A phenylalanine set among the isoleucines of a loop is the most distinctive residue of this site on a bacterial Imm33 domain-containing immunity protein. Every structure and binding outcome here comes from prediction, and none has been measured.

The target sequence is MLWNFWNAWKIRKGIKKPIIFIENAGGCICTKSIFNGKTPIKWCFRVKSVAPEDNGWRFIGKSDSESYINIAENNVFLDFNTLANIDPSILMLYNMPVGTDLYIVKDKGKIRFFKTGTKEEIEIDYRSL

The starting design, a 63-residue minibinder, is KSLFEQLVEAYERTQRKLAEAEARHAAGSDAEDEIEDLKLQLAYLDMFMRENFGISLEEAAAE

Predicted starting complex, target first:
């Protein structure tokens, strides 16, 4: 059965308190366009953390231009769980190492990850990650 | 901890919160909204794993 984003969104909209998927998951950075619901996440990468609270994850939206991304005020630091409540696909990435650089394809409700700049798909083994 | 282990723990933690809210409701406290919210959270967690991995958190948490 494929992930149904419409049904998932309907259930999530009824939930009043954010789900804590991962205790002490740390914070990450996404663009304001993702945070405000203007665009889905497209590009995901993990850099060396810049603070104890920072898990190193960085997220860029499908509609985000290079110029938009490069303006610091267009980016927000937020709890990883908070972003996962907006888009749970990022949960699959949490344990991947610094240097990870992937893009997301949502294909008929299935979440797929590819190495950025390639057609090489990454299989995620949820039991080992 | 693996993602699977993290999600089973999240499911179990949410189940405990639901049981506590149900006990308060049965004892006369107004917990109806909290119970509904926690039931939706459990449904969401389970649906995520079933649809993406074919794995039931409900069954895994019962072990």
């Amino acid at each position: 059965m494929l992930w149904n984003f419409w049904n998932a969104w309907k259930i999530r909209k009824g939930i009043k308190k954010p789900i804590i998927f991962i205790e002490n998951a740390g914070g990450c950075i996404c663009t304001k366009s993702i945070f405000n619901g203007k665009t889905p996440i497209k590009w995901c990468f993990r850099v060396k953390s810049v603070a104890p609270e920072d898990n190193g994850w960085r997220f860029i939206g499908k509609s985000d231009s290079e110029s938009y991304i490069n303006i610091a005020e267009n980016n927000v630091f937020l709890d990883f769980n908070t972003l996962a409540n907006i888009d749970p696909s990022i949960l699959m990435l949490y344990n991947m190492p610094v240097g990870t650089d992937l893009y997301i394809v949502k294909d008929k409700g299935k979440i797929r990850f590819f190495k950025t700049g390639t057609k090489e798909e990454i299989e995620i083994d949820y039991r080992s990650l | 901890k693996s993602l699977f282990e993290q999600l089973v723990e999240a499911y179990e933690r949410t189940q405990r919160k639901l049981a506590e809210a149900e006990a308060r409701h049965a004892a006369g406290s107004d917990a109806e909204d909290e119970i509904e919210d926690l039931k939706l959270q459990l449904a969401y967690l389970d649906m995520f794993m079933r649809e993406n991995f074919g794995i039931s958190l409900e069954e895994a948490a019962a072990e």

That phenylalanine is the target's Phe21, and the binder surrounds it with Leu7 and Ala10 from its first helix and Tyr44 and Leu45 from its second. Another cluster, including the binder's Phe4 and Phe53, gathers at target Tyr126. Each variant is built on, and compared with, the best design so far, which I call the template.

Changing aspartate 37 to glutamate, in the binder's second helix, is worth a look, because it is predicted to impair binding. Asp37 lies against target Lys16 and hydrogen bonds to its backbone. Glutamate keeps that bond and also reaches Ile15 and the Lys17 backbone, but elsewhere the binder lets go of target Trp3 and Met92. Accommodating the longer side chain may disturb the far end of the helix.

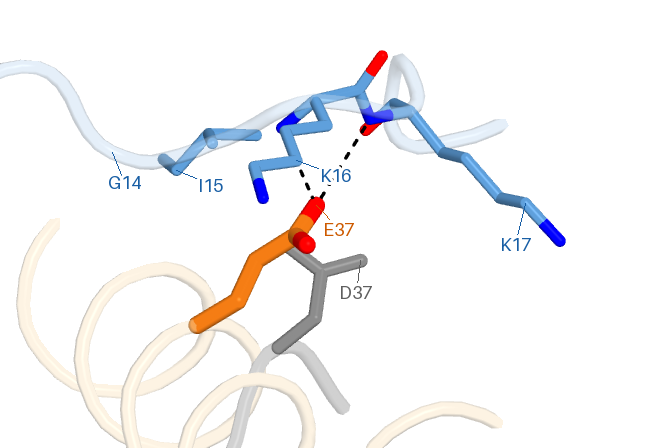
Aspartate 37 to glutamate, with the old side chain gray, the new one orange, and target Gly14, Ile15, Lys16 and Lys17 blue. Dashes in these pictures mark polar contacts in a single prediction; the text counts only contacts that most of the models share.

For glutamine 6 to histidine with alanine 26 to serine, both in the first helix, the computed effect on binding is favorable. Histidine rests on target Ile22 as glutamine did, perhaps offering it a flatter face, while position 26 has no lasting contact either way. Binder Ser2 gains a hydrogen bond to the target's Arg127 backbone, and binder Met49 leaves Tyr126. I cannot separate the two changes, and both enter the template.

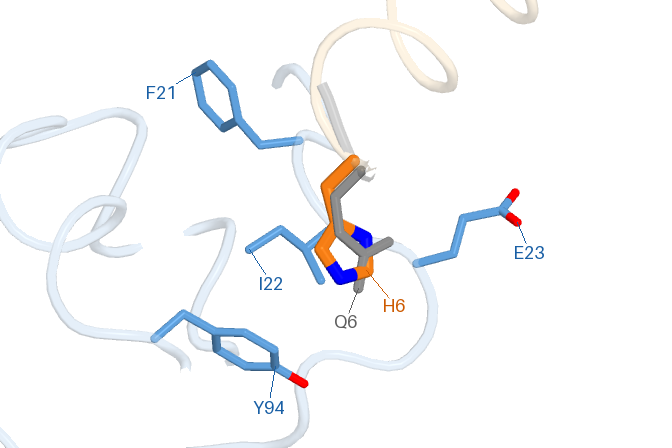
Glutamine 6 to histidine, beside target Phe21, Ile22, Glu23 and Tyr94.

Changing aspartate 37 to isoleucine and glutamine 41 to tryptophan greatly weakens predicted binding. Isoleucine touches target Ile15, but its side chain cannot hydrogen bond to the Lys16 backbone. Gln41 lay across target Ile15 and Ile19, and tryptophan keeps only Ile19. The whole binder shifts, plausibly from losing a polar anchor while gaining bulk.

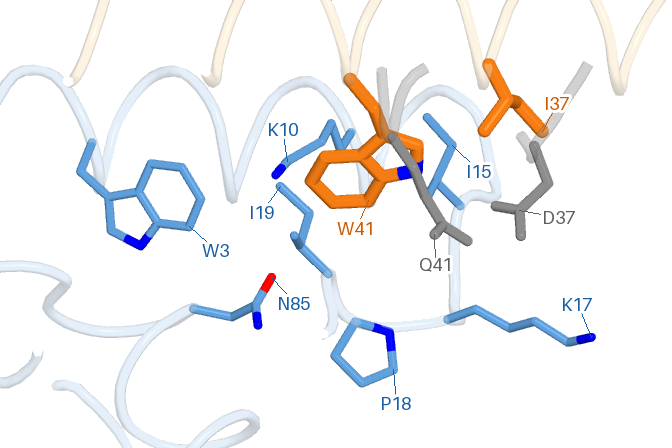
Aspartate 37 to isoleucine and glutamine 41 to tryptophan, with target residues including Ile15, Lys17 and Ile19.

Arginine 13 to glutamate with methionine 47 to glycine is likely detrimental to binding, relative to the template. From the first helix, Arg13 hydrogen bonds to the target's Ile20 backbone and forms a salt bridge with Glu23; glutamate does neither. In the second, Met47 covers target Trp3, Ala8 and Ile11, whereas glycine only grazes Trp3 and may also loosen the helix.

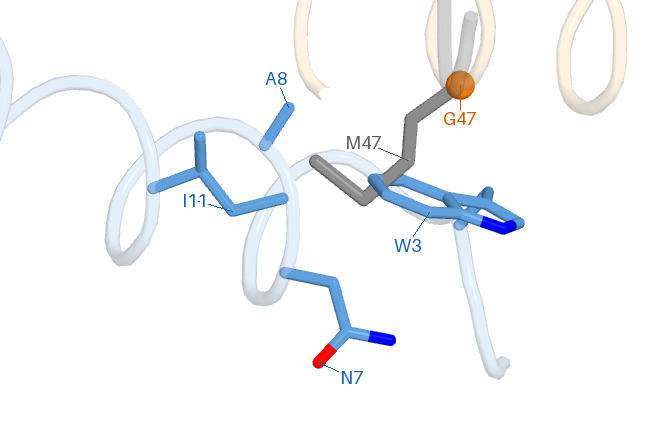
Methionine 47 to glycine, facing target Trp3, Asn7, Ala8 and Ile11.

Carrying glutamine 41 to tryptophan and phenylalanine 48 to tyrosine, the binder is expected to be much weaker than the template. The model cannot place it reliably, so I have only the old contacts to go on. Phe48 sits against target Pro88 and Leu91, a nonpolar patch where a hydroxyl could be costly, and tryptophan may be too large beside target Ile15 and Ile19.

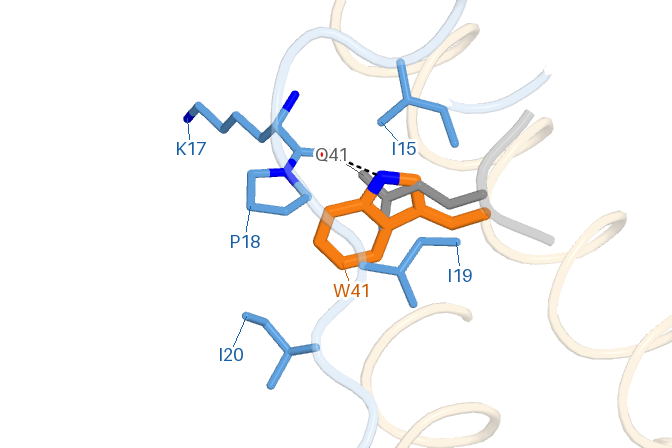
Glutamine 41 to tryptophan, with target Ile15, Lys17, Pro18, Ile19 and Ile20.

Given leucine 7 to alanine and phenylalanine 53 to tyrosine, the binder is predicted to bind far worse. Again no trustworthy arrangement emerges. Alanine would remove much of the surface Leu7 offers target Phe21, and tyrosine would add a polar group where Phe53 meets target Met92 and Tyr126. Either could be responsible.

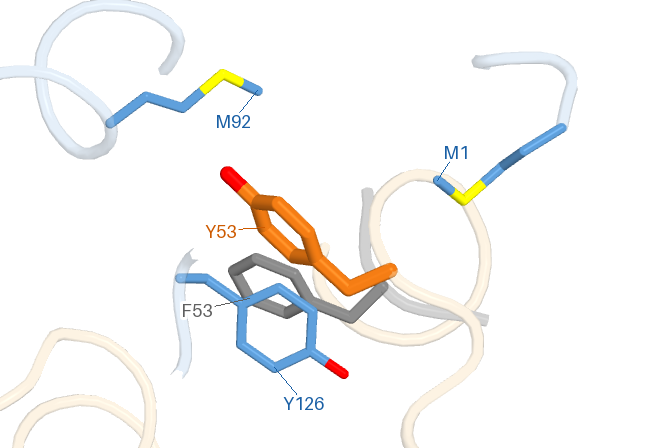
Phenylalanine 53 to tyrosine, with target Met1, Met92 and Tyr126.

Lysine 17 to glutamate with isoleucine 55 to glutamate deserves a look, because it improves modelled binding. Position 17, in the first helix, makes no persistent contact before or after. Ile55, in the loop beyond the second helix, only brushes target Tyr126 and Arg127, whereas glutamate lies against the tyrosine, hydrogen bonds to it and forms a salt bridge with the arginine. That is an attractive explanation, though no variant isolates it. Both changes join the template.

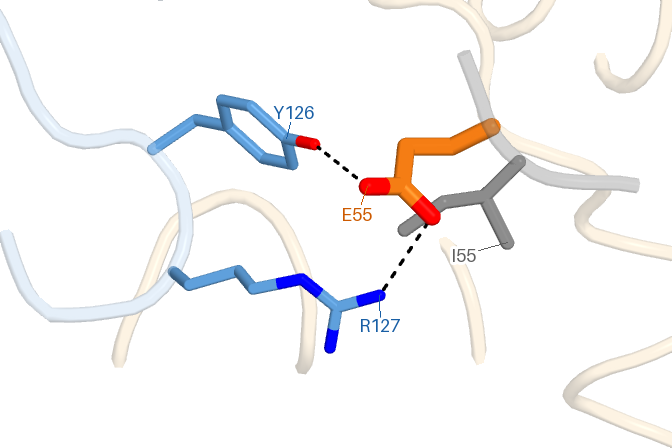
Isoleucine 55 to glutamate, beside target Tyr126 and Arg127.

For glutamate 51 to serine with phenylalanine 53 to leucine, late in the second helix, the predicted effect is essentially null. Glu51 hardly reaches target Asn4, while serine hydrogen bonds to the Leu2 backbone and touches Trp3. Leucine retains target Met92 and Tyr126 and adds a backbone hydrogen bond to the latter, suggesting that a ring is dispensable here. The template stays as it is.

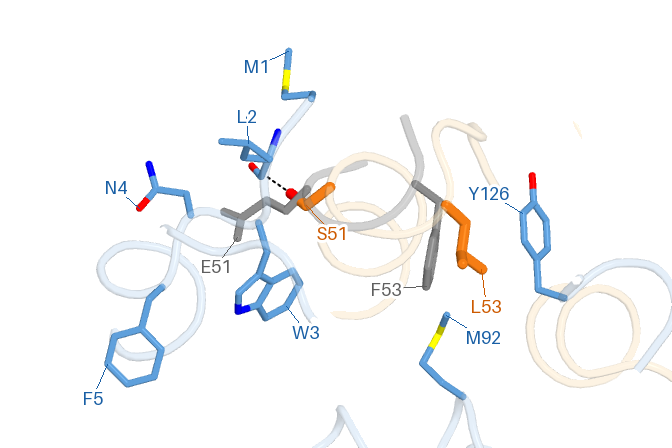
Glutamate 51 to serine and phenylalanine 53 to leucine, with target residues including Leu2, Trp3, Met92 and Tyr126.

Changing histidine 6 to leucine and arginine 13 to valine sharply weakens computed binding. Leucine keeps target Ile22 and adds Leu91, but valine gives up arginine's hold on Ile20 and Glu23. The binder's first three residues also lose hydrogen bonds to target Asn95, Arg127 and Leu129. Extra nonpolar contact apparently cannot make up for these polar links.

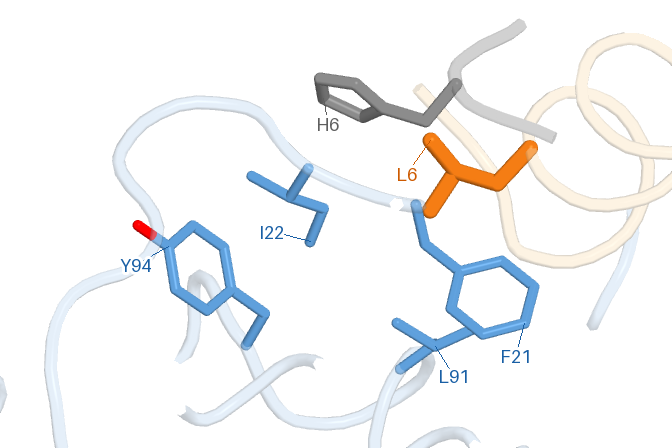
Histidine 6 to leucine, among target Phe21, Ile22, Leu91 and Tyr94.

Histidine 6 to phenylalanine with glutamate 51 to lysine is predicted to be strongly detrimental. Phenylalanine extends from target Ile22 to Tyr94, and lysine loses even glutamate's faint contact with Asn4. Packing also slips between binder Arg13 and target Glu23, Tyr44 and Ile15, and Glu55 and Tyr126. Either the larger ring or the reversed charge might be unsettling the fit.

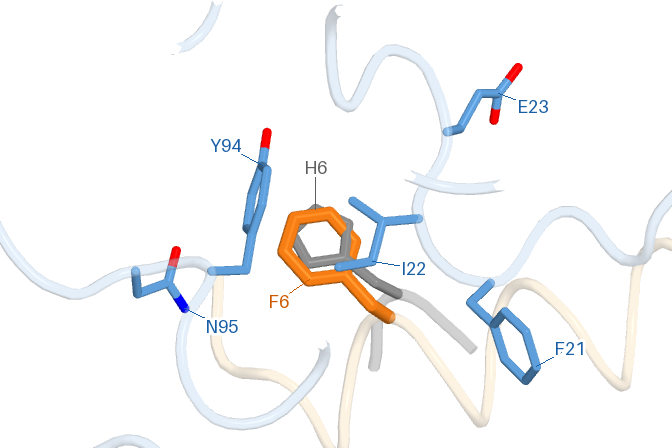
Histidine 6 to phenylalanine, with target Phe21, Ile22, Glu23, Tyr94 and Asn95.

With leucine 3 to alanine and leucine 7 to phenylalanine, the variant is modelled as a much weaker binder than the template. Leu3, early in the first helix, spans target Leu91, Met92 and Tyr126; alanine keeps only Tyr126, and a backbone hydrogen bond to Leu129 goes too. The new Phe7 retains target Phe21 and reaches Leu91 while binder Phe48 loses it, so the ring may be displacing a neighbor.

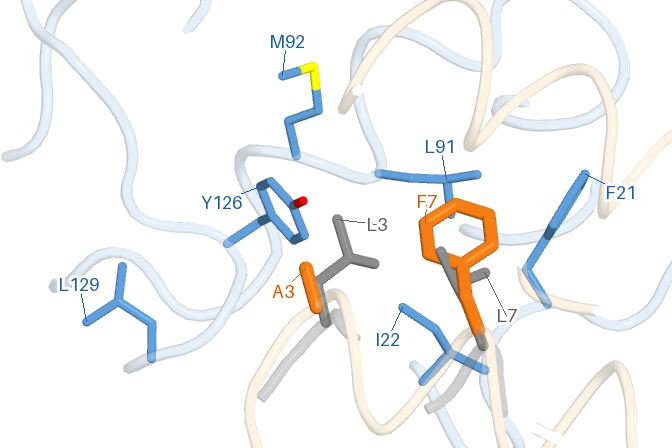
Leucine 3 to alanine and leucine 7 to phenylalanine, with target residues including Phe21, Leu91, Met92 and Tyr126.

If alanine 43 is changed to glutamate, the binder is expected to bind about as before. This second-helix alanine just skims target Ile11, and glutamate lies against Trp9 instead. Binder Leu40 and Tyr44 pick up contacts nearby, while Gln41 loses target Ile15. The position seems tolerant, and the change is not carried forward.

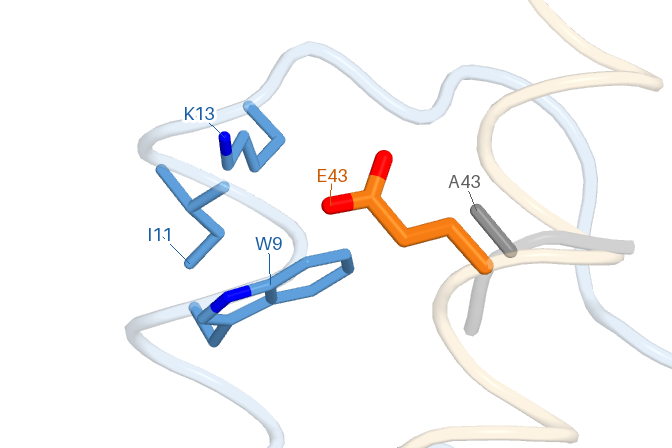
Alanine 43 to glutamate, near target Trp9, Ile11 and Lys13.

Aspartate 37 to serine with leucine 45 to aspartate is worth a look, because it severely impairs predicted binding. The model settles on no dependable placement. Leu45 normally covers target Ile19 and Phe21, where a buried carboxylate would presumably be costly, and serine may be too short to replace Asp37 at the target's Lys16 backbone.

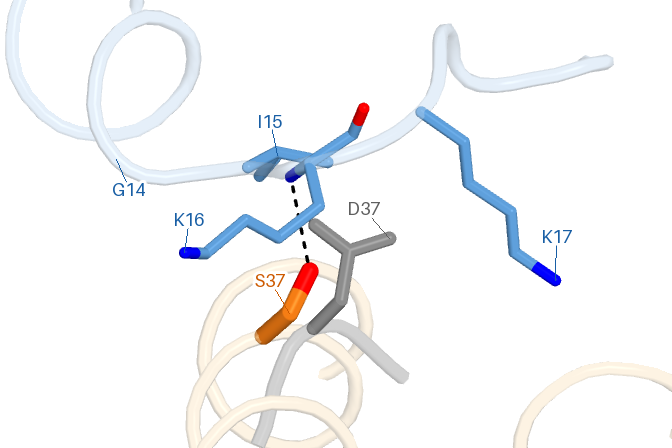
Aspartate 37 to serine, with target Gly14, Ile15, Lys16 and Lys17.

For arginine 13 to tryptophan with glutamate 51 to aspartate, the computed effect is unfavorable. Tryptophan finds no lasting contact to replace arginine's bonds to target Ile20 and Glu23. Aspartate settles against target Trp3 and Asn4 more fully than glutamate did, and binder Tyr44 gains target Ala8, but these additions seem insufficient.

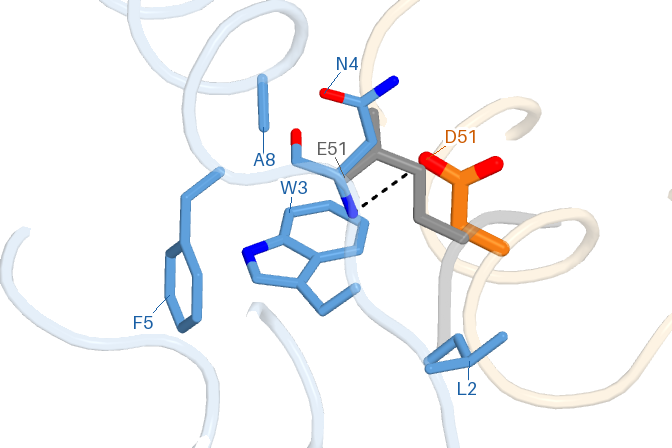
Glutamate 51 to aspartate, with target Leu2, Trp3, Asn4, Phe5 and Ala8.

Changing glutamate 12 to lysine, in the first helix, improves predicted binding. Neither side chain engages the target steadily, so the contacts do not explain the result. Lysine might ease charge repulsion within this acidic binder, but that is conjecture. The change becomes part of the template.

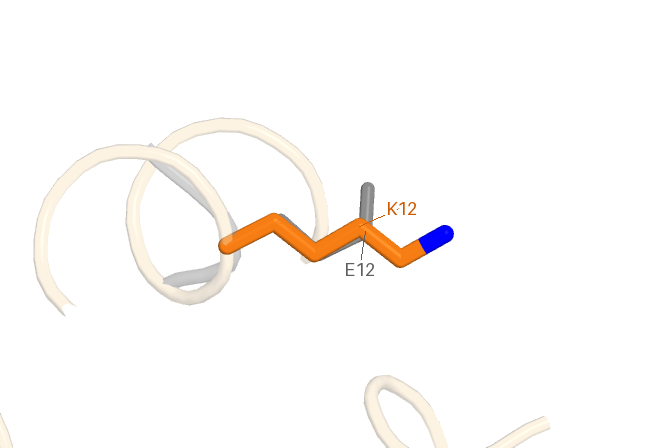
Glutamate 12 to lysine, with no target residue near enough to be drawn.

Arginine 13 to glutamate, now on its own, is expected to be highly detrimental relative to the template. The hydrogen bond to target Ile20 and the salt bridge with Glu23 disappear, and contacts along the binder's second helix rearrange. Glutamate cannot donate to a backbone carbonyl and would repel Glu23. Since variants with valine or tryptophan here also lose ground, the missing arginine probably matters beyond any repulsion.

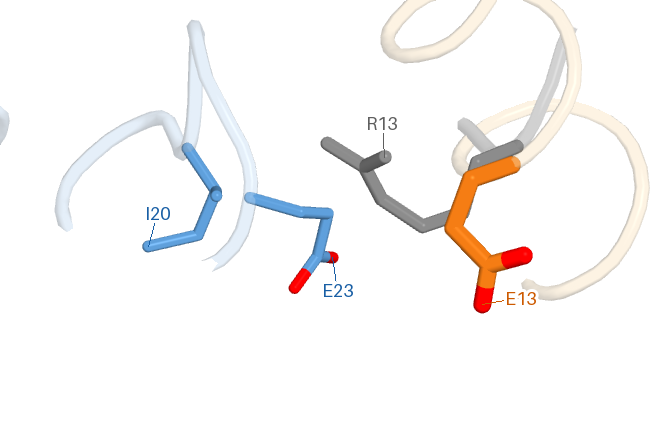
Arginine 13 to glutamate, opposite target Ile20 and Glu23.

Carrying tyrosine 44 to phenylalanine and methionine 47 to alanine, the binder is predicted to be weaker than the template. Phenylalanine keeps the tyrosine's target partners, Ile11, Arg12, Ile15, Ile19 and Phe21, and adds Pro88. Alanine abandons target Trp3, Asn7 and Ala8 and scarcely reaches Ile11. I suspect the lost methionine, although the missing hydroxyl cannot be ruled out.

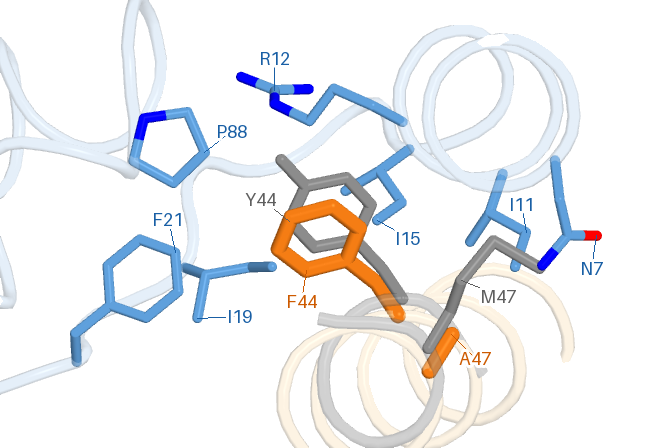
Tyrosine 44 to phenylalanine and methionine 47 to alanine, with target residues including Asn7, Ile11, Phe21 and Pro88.

Given alanine 10 to leucine and glutamate 55 to leucine, the binder is expected to bind far worse. Ala10 touches only target Phe21; leucine spreads onto Ile19 and Ile20, and binder Arg13 loses its hold on Ile20, perhaps through crowding. Leu55 still lies against target Tyr126 but forfeits both the hydrogen bond to it and the salt bridge with Arg127.

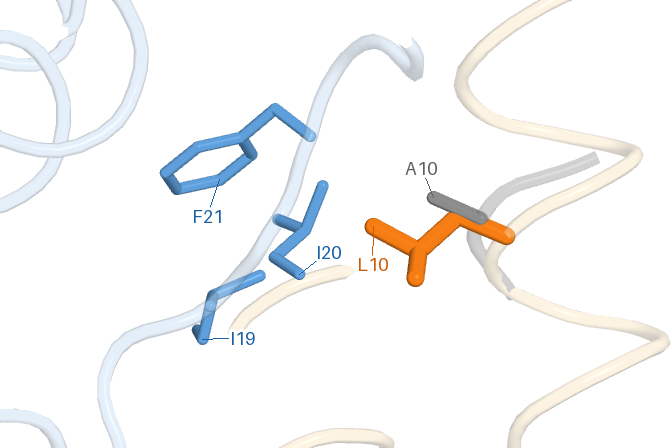
Alanine 10 to leucine, against target Ile19, Ile20 and Phe21.

Alanine 10 to valine with aspartate 37 to valine merits a look, because it greatly impairs modelled binding. Val10 still meets target Phe21, but Val37 loses aspartate's link to Lys16. Binder Arg13, Leu40 and Gln41 also lose packing against target Ile20, Gly14 and Ile15, respectively. The missing hydrogen bond and valine's poor fit to helices could both contribute.

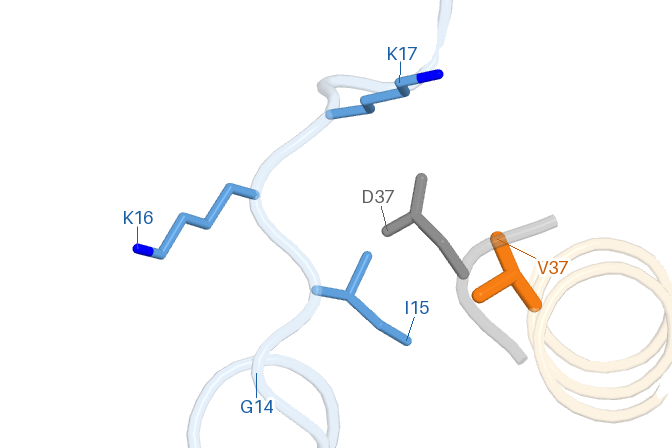
Aspartate 37 to valine, with target Gly14, Ile15, Lys16 and Lys17.

The best design overall carries glutamine 6 to histidine, glutamate 12 to lysine, lysine 17 to glutamate, alanine 26 to serine and isoleucine 55 to glutamate. It is predicted to bind far better than the starting design, and its interface is modelled with confidence.

Its sequence is KSLFEHLVEAYKRTQRELAEAEARHSAGSDAEDEIEDLKLQLAYLDMFMRENFGESLEEAAAE

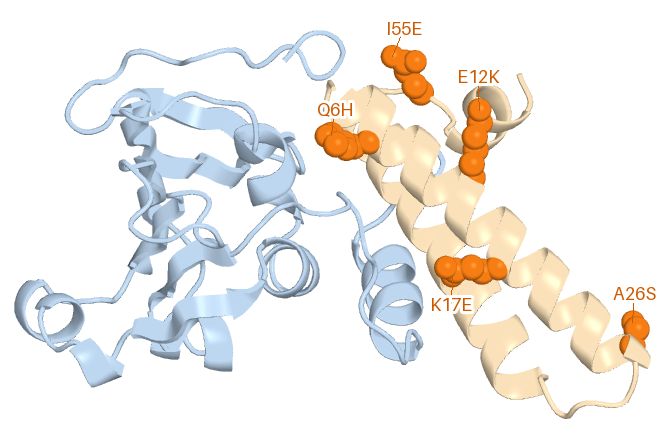
The whole final complex, with the target pale blue, the binder pale orange, and side chains that differ from the start as orange spheres.

The predictions favor a closely fitted nonpolar core. Binder Leu7, a small Ala10, an aromatic residue at 44 and Leu45 enclose target Phe21. Binder Leu3, Phe4, Phe48 and Phe53 cover the target's Pro88, Leu91, Met92 and Tyr126, with leucine apparently acceptable at 53, and a long side chain such as Met47 reaches target Trp3, Ala8 and Ile11.

Around that core they favor specific polar partners: arginine at 13 for the target's Ile20 backbone and Glu23, aspartate at 37 for its Lys16 backbone, and glutamate at 55 for its Tyr126 and Arg127. Histidine at 6 appears to suit target Ile22, and lysine at 12 is preferred without any steady contact. The preferences at 12, 13 and 37 rest on single changes, while the others are inferred from contacts or paired changes. Position 43 has some latitude.

The predictions argue against replacing Arg13 or Asp37, trimming core residues to alanine or glycine, adding charge or new hydroxyls to the core, and placing bulkier hydrophobic groups at 6, 7, 10 or 41. Several variants gain contacts and still lose predicted binding, so a new contact is best judged by what it displaces.